Nanobody edits against pyrimidine dimer DNA glycosylase

The target is pyrimidine dimer DNA glycosylase: MRIWDINPQRLCRNHLLGDHRELHAIWSVLVNGKQGYARHPETLRWKGKLKALYGRHELLVTEMSGRSYRHRSPLAKQQGTGMARQRALVDTPGEQVRILRSKRYQCDV

The starting nanobody, numbered sequentially along its chain: QVQLQESGGGLVQPGGSLRLSCAASGFTFSDDIVNWVRQAPEKGLEWVSAIFLEDGPEYYKDSVKGRFTVSRDNAKNTLYLQMNSLKPEDAAQYYCAKFEQTRYSNRLYRGQGTQVTVSS

All structures and binding effects described here are computed, not measured.

What happens with Y59N, in the binder's CDR2 loop?

Prediction: The edit is expected to destabilize the complex severely. Binder Tyr59 rests against the target's Leu59, on a helix, and with asparagine there the nanobody has no reliable modelled position. A short polar amide probably cannot cover leucine as an aromatic ring does. The starting design remains the current lead.

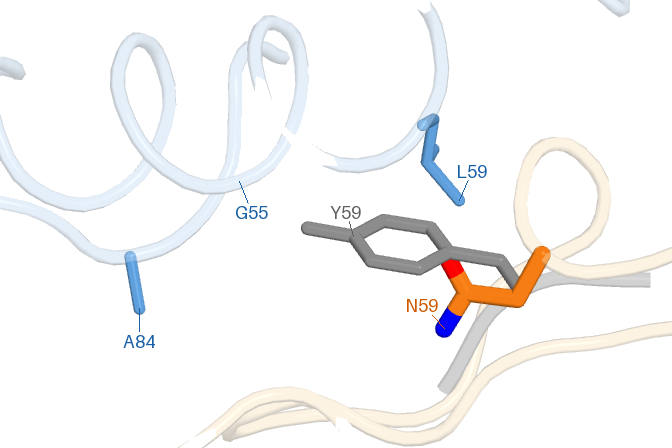
Y59N near target Gly55, Leu59 and Ala84, with the old side chain in gray, the new one in orange and target residues in blue. These views use one predicted model apiece and draw its polar contacts as dashes; the text follows the consensus of the predictions, so the two can differ.

How does N106E, in CDR3, compare with the current lead?

Prediction: It is predicted to destabilize the complex and is set aside. Binder Asn106 hydrogen-bonds to the backbone of target His71, while the glutamate candidate cannot be placed with confidence. Glutamate is longer and cannot donate a hydrogen bond, and its negative charge may suit this patch poorly.

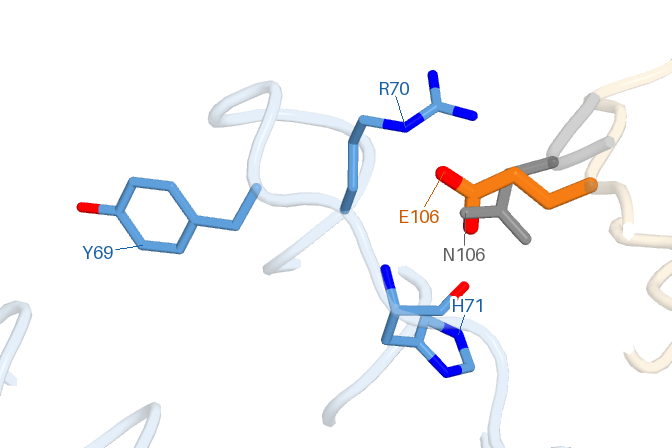
N106E beside target Tyr69, Arg70 and His71.

What does D32Y do in CDR1?

Prediction: A large destabilization is computed, so the edit is dropped. Binder Asp32 forms a salt bridge with target Lys77. Tyrosine has no negative charge to pair with the lysine, which may be why no dependable binding arrangement emerges.

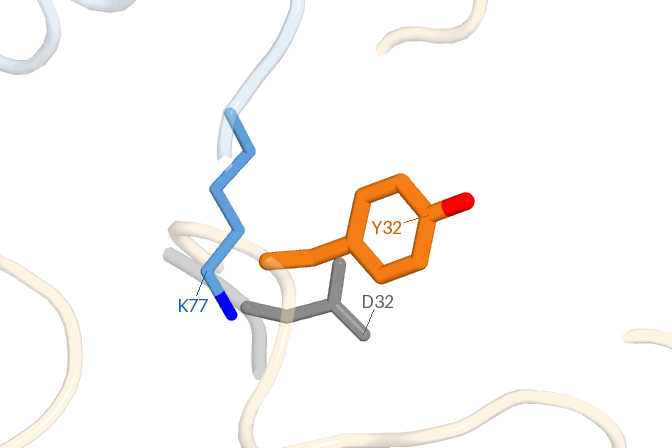
D32Y and target Lys77.

How does the CDR2 edit A50L fare?

Prediction: Leucine is predicted to destabilize the complex greatly, and alanine stays. Binder Ala50 only grazes target Leu59, and the leucine candidate's placement is uncertain. A light contact need not mean spare room: the larger side chain may crowd a spot where binder Trp47 and Tyr59 already meet that target residue.

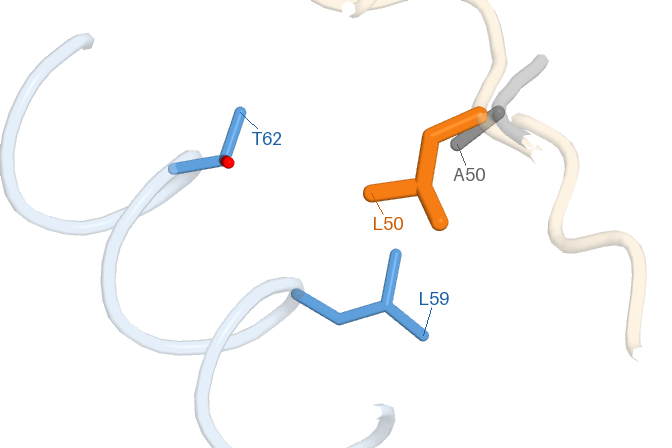
A50L with target Leu59 and Thr62.

What follows from F52N, also in CDR2?

Prediction: The modelled complex is far less stable, and the current lead stands. Binder Phe52 lies against target Tyr54 and Gly55. Because glycine has no side chain, it leaves a stretch of helix surface that a flat ring can cover. Asparagine is probably too small and polar for that role, and it yields no trustworthy pose.

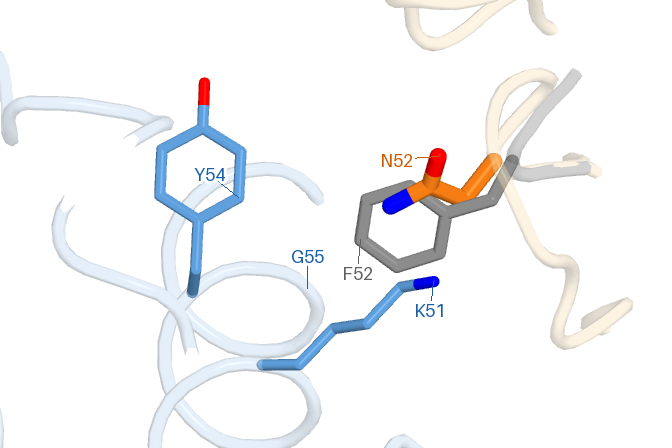
F52N, laid onto the current lead's pose, with target Lys51, Tyr54 and Gly55.

What is the effect of D32F in CDR1?

Prediction: This edit is expected to destabilize the complex sharply and is not kept. Phenylalanine cannot reproduce the salt bridge from binder Asp32 to target Lys77, and the binding geometry is left unresolved. The similar results with tyrosine and phenylalanine suggest that a ring, with or without a hydroxyl, is no substitute for the charge.

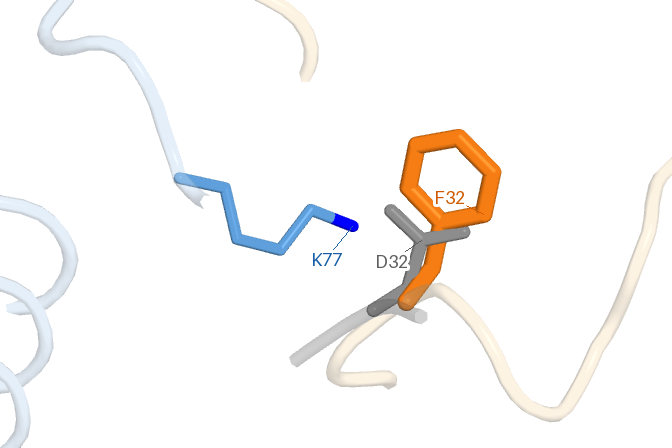
D32F, superimposed on the current lead's pose, beside target Lys77.

And D31F, one position earlier?

Prediction: The computed result is a strong destabilization, so the current lead is unchanged. Binder Asp31 leans on target Lys77 and hydrogen-bonds to it through the binder's backbone. Phenylalanine has the same backbone atoms, yet its candidate finds no convincing fit. A bulky nonpolar ring may disturb the loop's approach to this polar site.

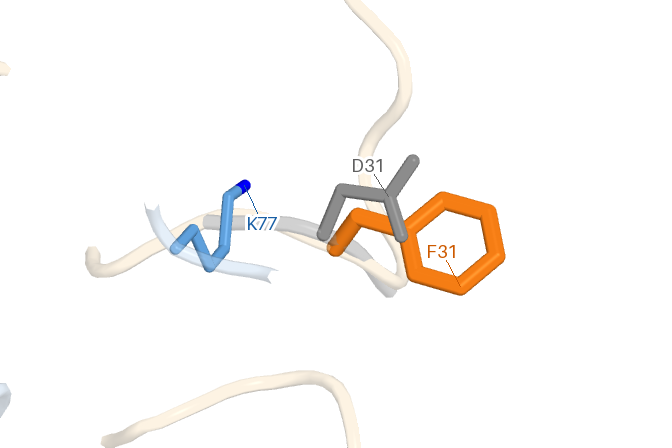
D31F, overlaid on the current lead's pose, with target Lys77.

How does the complex respond to G56E in CDR2?

Prediction: It is predicted to lose much of its stability, and the edit is discarded. Binder Gly56 just brushes target Lys51. Glutamate could in principle pair with that lysine, but no credible pose supports the idea. The loop may depend on glycine's small size or its unusual range of backbone angles.

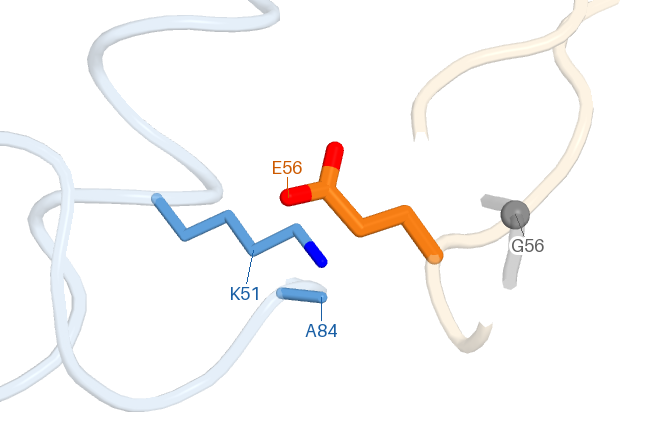
G56E, placed on the current lead's pose, near target Lys51 and Ala84.

What about G56S at the same position?

Prediction: Serine is expected to destabilize the complex heavily, so glycine is retained. Binder Gly56 has only its faint contact with target Lys51 to lose, yet the serine candidate cannot be positioned reliably. The contacts do not explain this, though the effect of so small a side chain hints that loop shape matters.

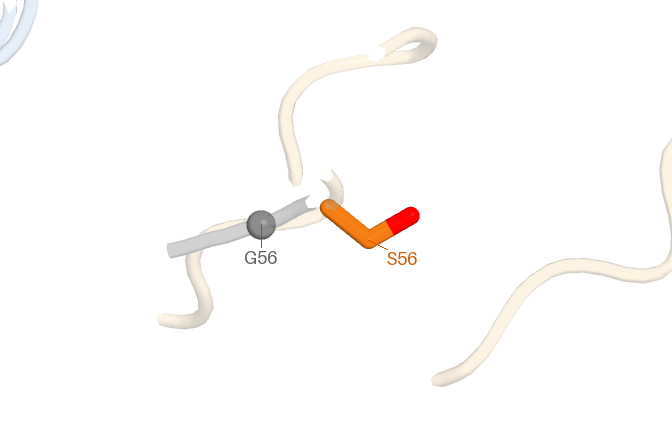
G56S, laid onto the current lead's pose, with no target residue close enough to be drawn.

What comes of N35S, at the end of CDR1?

Prediction: A major destabilization is predicted, and asparagine stays. Binder Asn35 scarcely reaches target Thr62, and with serine the bound arrangement is in doubt. So slight a contact does not account for the result. Asparagine might instead help support the nanobody's own loops.

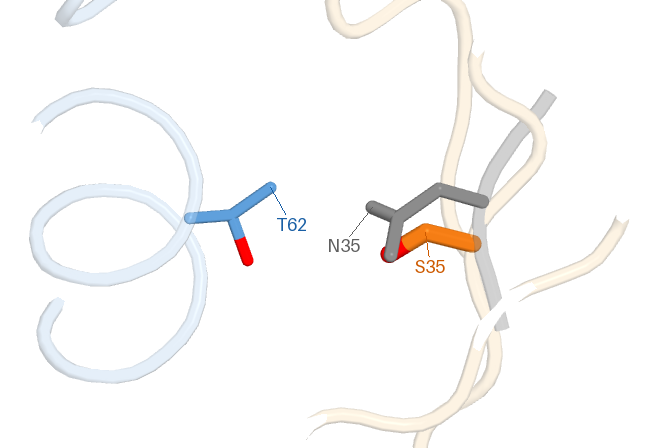
N35S next to target Thr62.

How does a candidate with G56I in CDR2 perform?

Prediction: Its modelled complex is much less stable than the current lead's, and it goes no further. Binder Gly56 makes glancing contact with target Lys51, while isoleucine gives no well-defined pose. Isoleucine branches close to the backbone and restricts it, which could distort a turn built around glycine.

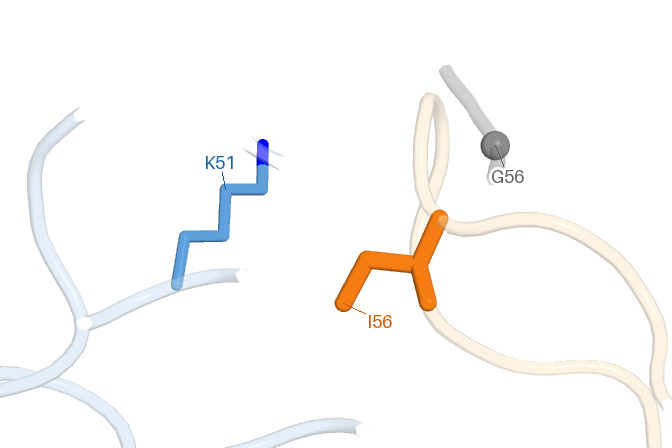
G56I near target Lys51.

What does N106F do in CDR3?

Prediction: The edit is predicted to stabilize the complex, and this candidate becomes the current lead. The hydrogen bond from binder Asn106 to the backbone of target His71 is lost, and Phe106 settles against target Val61 and Ser65 on the helix. Elsewhere, the backbone of binder Asp55 gains a hydrogen bond to target Lys51. Covering helix surface with a nonpolar ring seems to outweigh the lost bond, a trade that charged glutamate would be poorly equipped to make.

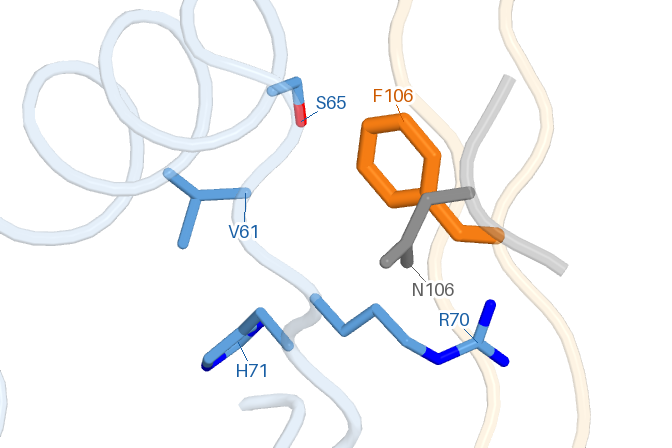
N106F among target Val61, Ser65, Arg70 and His71.

With Phe106 in place, what is the effect of F52H in CDR2?

Prediction: Histidine is expected to destabilize the complex severely and is not adopted. In the current lead, binder Phe52 presses against target Lys51 and Gly55, whereas the histidine candidate has no clear placement. Together with F52N, this suggests that the position needs a broad nonpolar face, which a smaller, more polar ring does not supply.

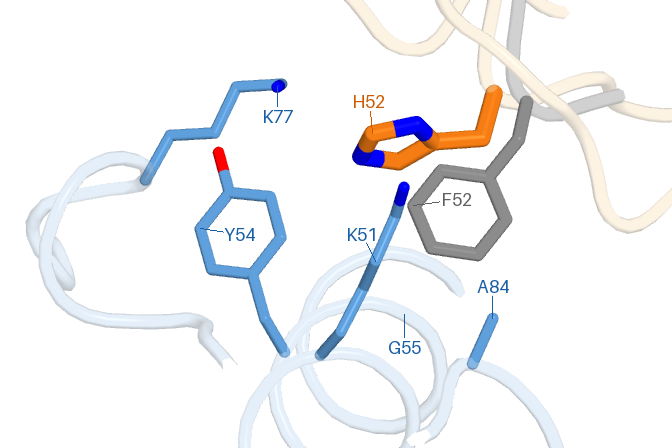
F52H with target Lys51, Tyr54, Gly55, Lys77 and Ala84.

How does the CDR1 edit D31N fare?

Prediction: The computed effect is to stabilize the complex, so D31N joins N106F in the current lead. Just before this edit, binder Asp31 simply rests on target Lys77. Asn31 keeps that contact, lies against target Lys51 and hydrogen-bonds to it, and also hydrogen-bonds to the backbone of target Lys77 and Gly80. Asparagine is about the size of aspartate, but its amide can donate hydrogen bonds as well as accept them. That probably suits a site offering both lysine and exposed backbone, where phenylalanine's side chain could do neither.

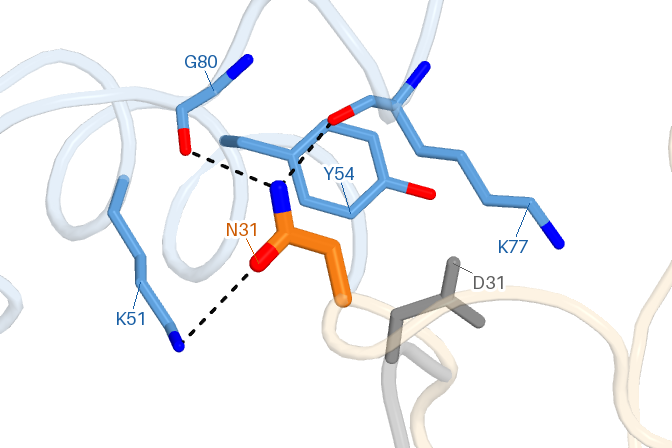
D31N among target Lys51, Tyr54, Lys77 and Gly80.

What happens with P57W in CDR2?

Prediction: Tryptophan is predicted to destabilize the complex greatly, so proline stays. Binder Pro57 nestles against Ala84 and Arg85 in a target loop, and the tryptophan candidate lacks a dependable pose. Proline's compact ring may both fit this surface and hold CDR2 in shape, while tryptophan adds bulk and frees the backbone.

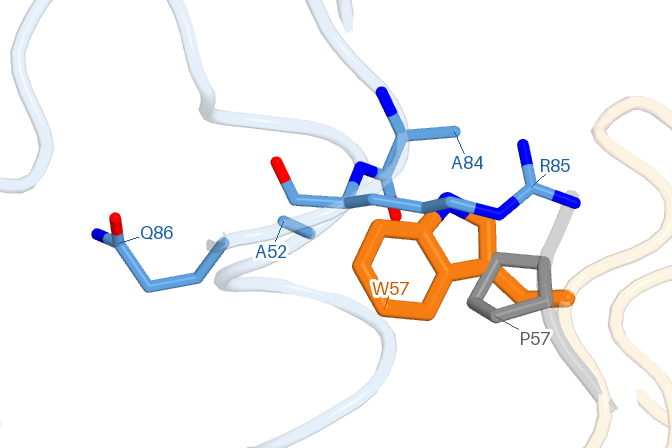
P57W, overlaid on the current lead's pose, with target Ala52, Ala84, Arg85 and Gln86.

How does D32Q, in CDR1, compare with the current lead?

Prediction: A large destabilization is computed, and the edit is left out. The salt bridge from binder Asp32 to target Lys77 dwindles to a marginal touch by Gln32. Binder Ile33 also loses its packing with target Tyr54, as does binder Gln101 with target His71. A new salt bridge between binder Asp55 and target Lys51 does not make up the difference. Since a neutral polar side chain fares poorly here, like the aromatic ones, the negative charge is the likely requirement.

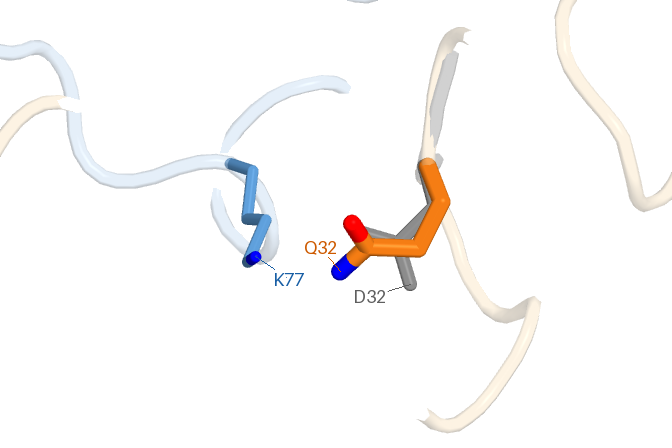
D32Q beside target Lys77.

What follows from G56F in CDR2?

Prediction: The edit is expected to destabilize the complex strongly, and the current lead stands. Binder Gly56 now skims target Ala84 and Arg85, and with phenylalanine the nanobody's position is uncertain. Charged, small polar, branched and aromatic replacements all fare alike, which points to a need for glycine in the loop itself.

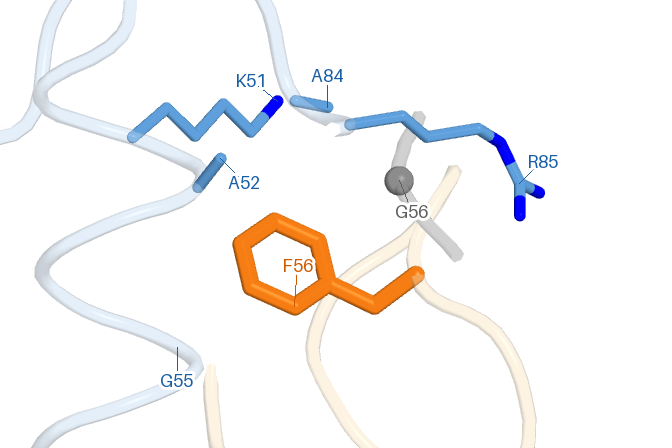
G56F with target Lys51, Ala52, Gly55, Ala84 and Arg85.

The best design in the series carries D31N and N106F. It has a confidently modelled interface and is predicted to form a far more stable complex than the starting nanobody.

Its sequence: QVQLQESGGGLVQPGGSLRLSCAASGFTFSNDIVNWVRQAPEKGLEWVSAIFLEDGPEYYKDSVKGRFTVSRDNAKNTLYLQMNSLKPEDAAQYYCAKFEQTRYSFRLYRGQGTQVTVSS

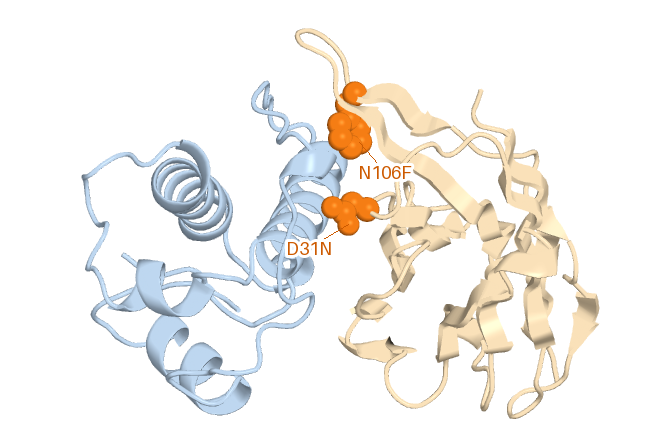
The whole final complex, with the target in pale blue, the binder in pale orange and the side chains from D31N and N106F as orange spheres.

The predictions favor a binder that covers the target's helical surface from Lys51 to Ser65 with aromatic and other nonpolar side chains. In the best design, binder Phe52 meets target Lys51, Tyr54 and Gly55, binder Tyr59 meets target Gly55 and Leu59, and binder Phe106 now lies against target Ser65 and His71. Binder Ile33, Trp47 and Phe99 add to this cover, though no edit tests them.

Around target Lys77, the predictions favor closely matched polar chemistry: a small neutral amide at binder position 31 for hydrogen bonding, and a negative charge at position 32 for the salt bridge. Neighboring positions can thus have quite different needs. Other modelled polar links, also untested, join binder Asp62 to target Asn7 and Arg10, and binder Gln101 to target His71.

The predictions also favor keeping the binder's Asn35, Ala50, Gly56 and Pro57, even though all but the proline hardly touch the target. The binder changes to avoid are smaller polar replacements for the rings at 52 and 59, loss of the charge at 32, glutamate at 106, serine at 35, added bulk at 31, 50 or 57, and a side chain at 56.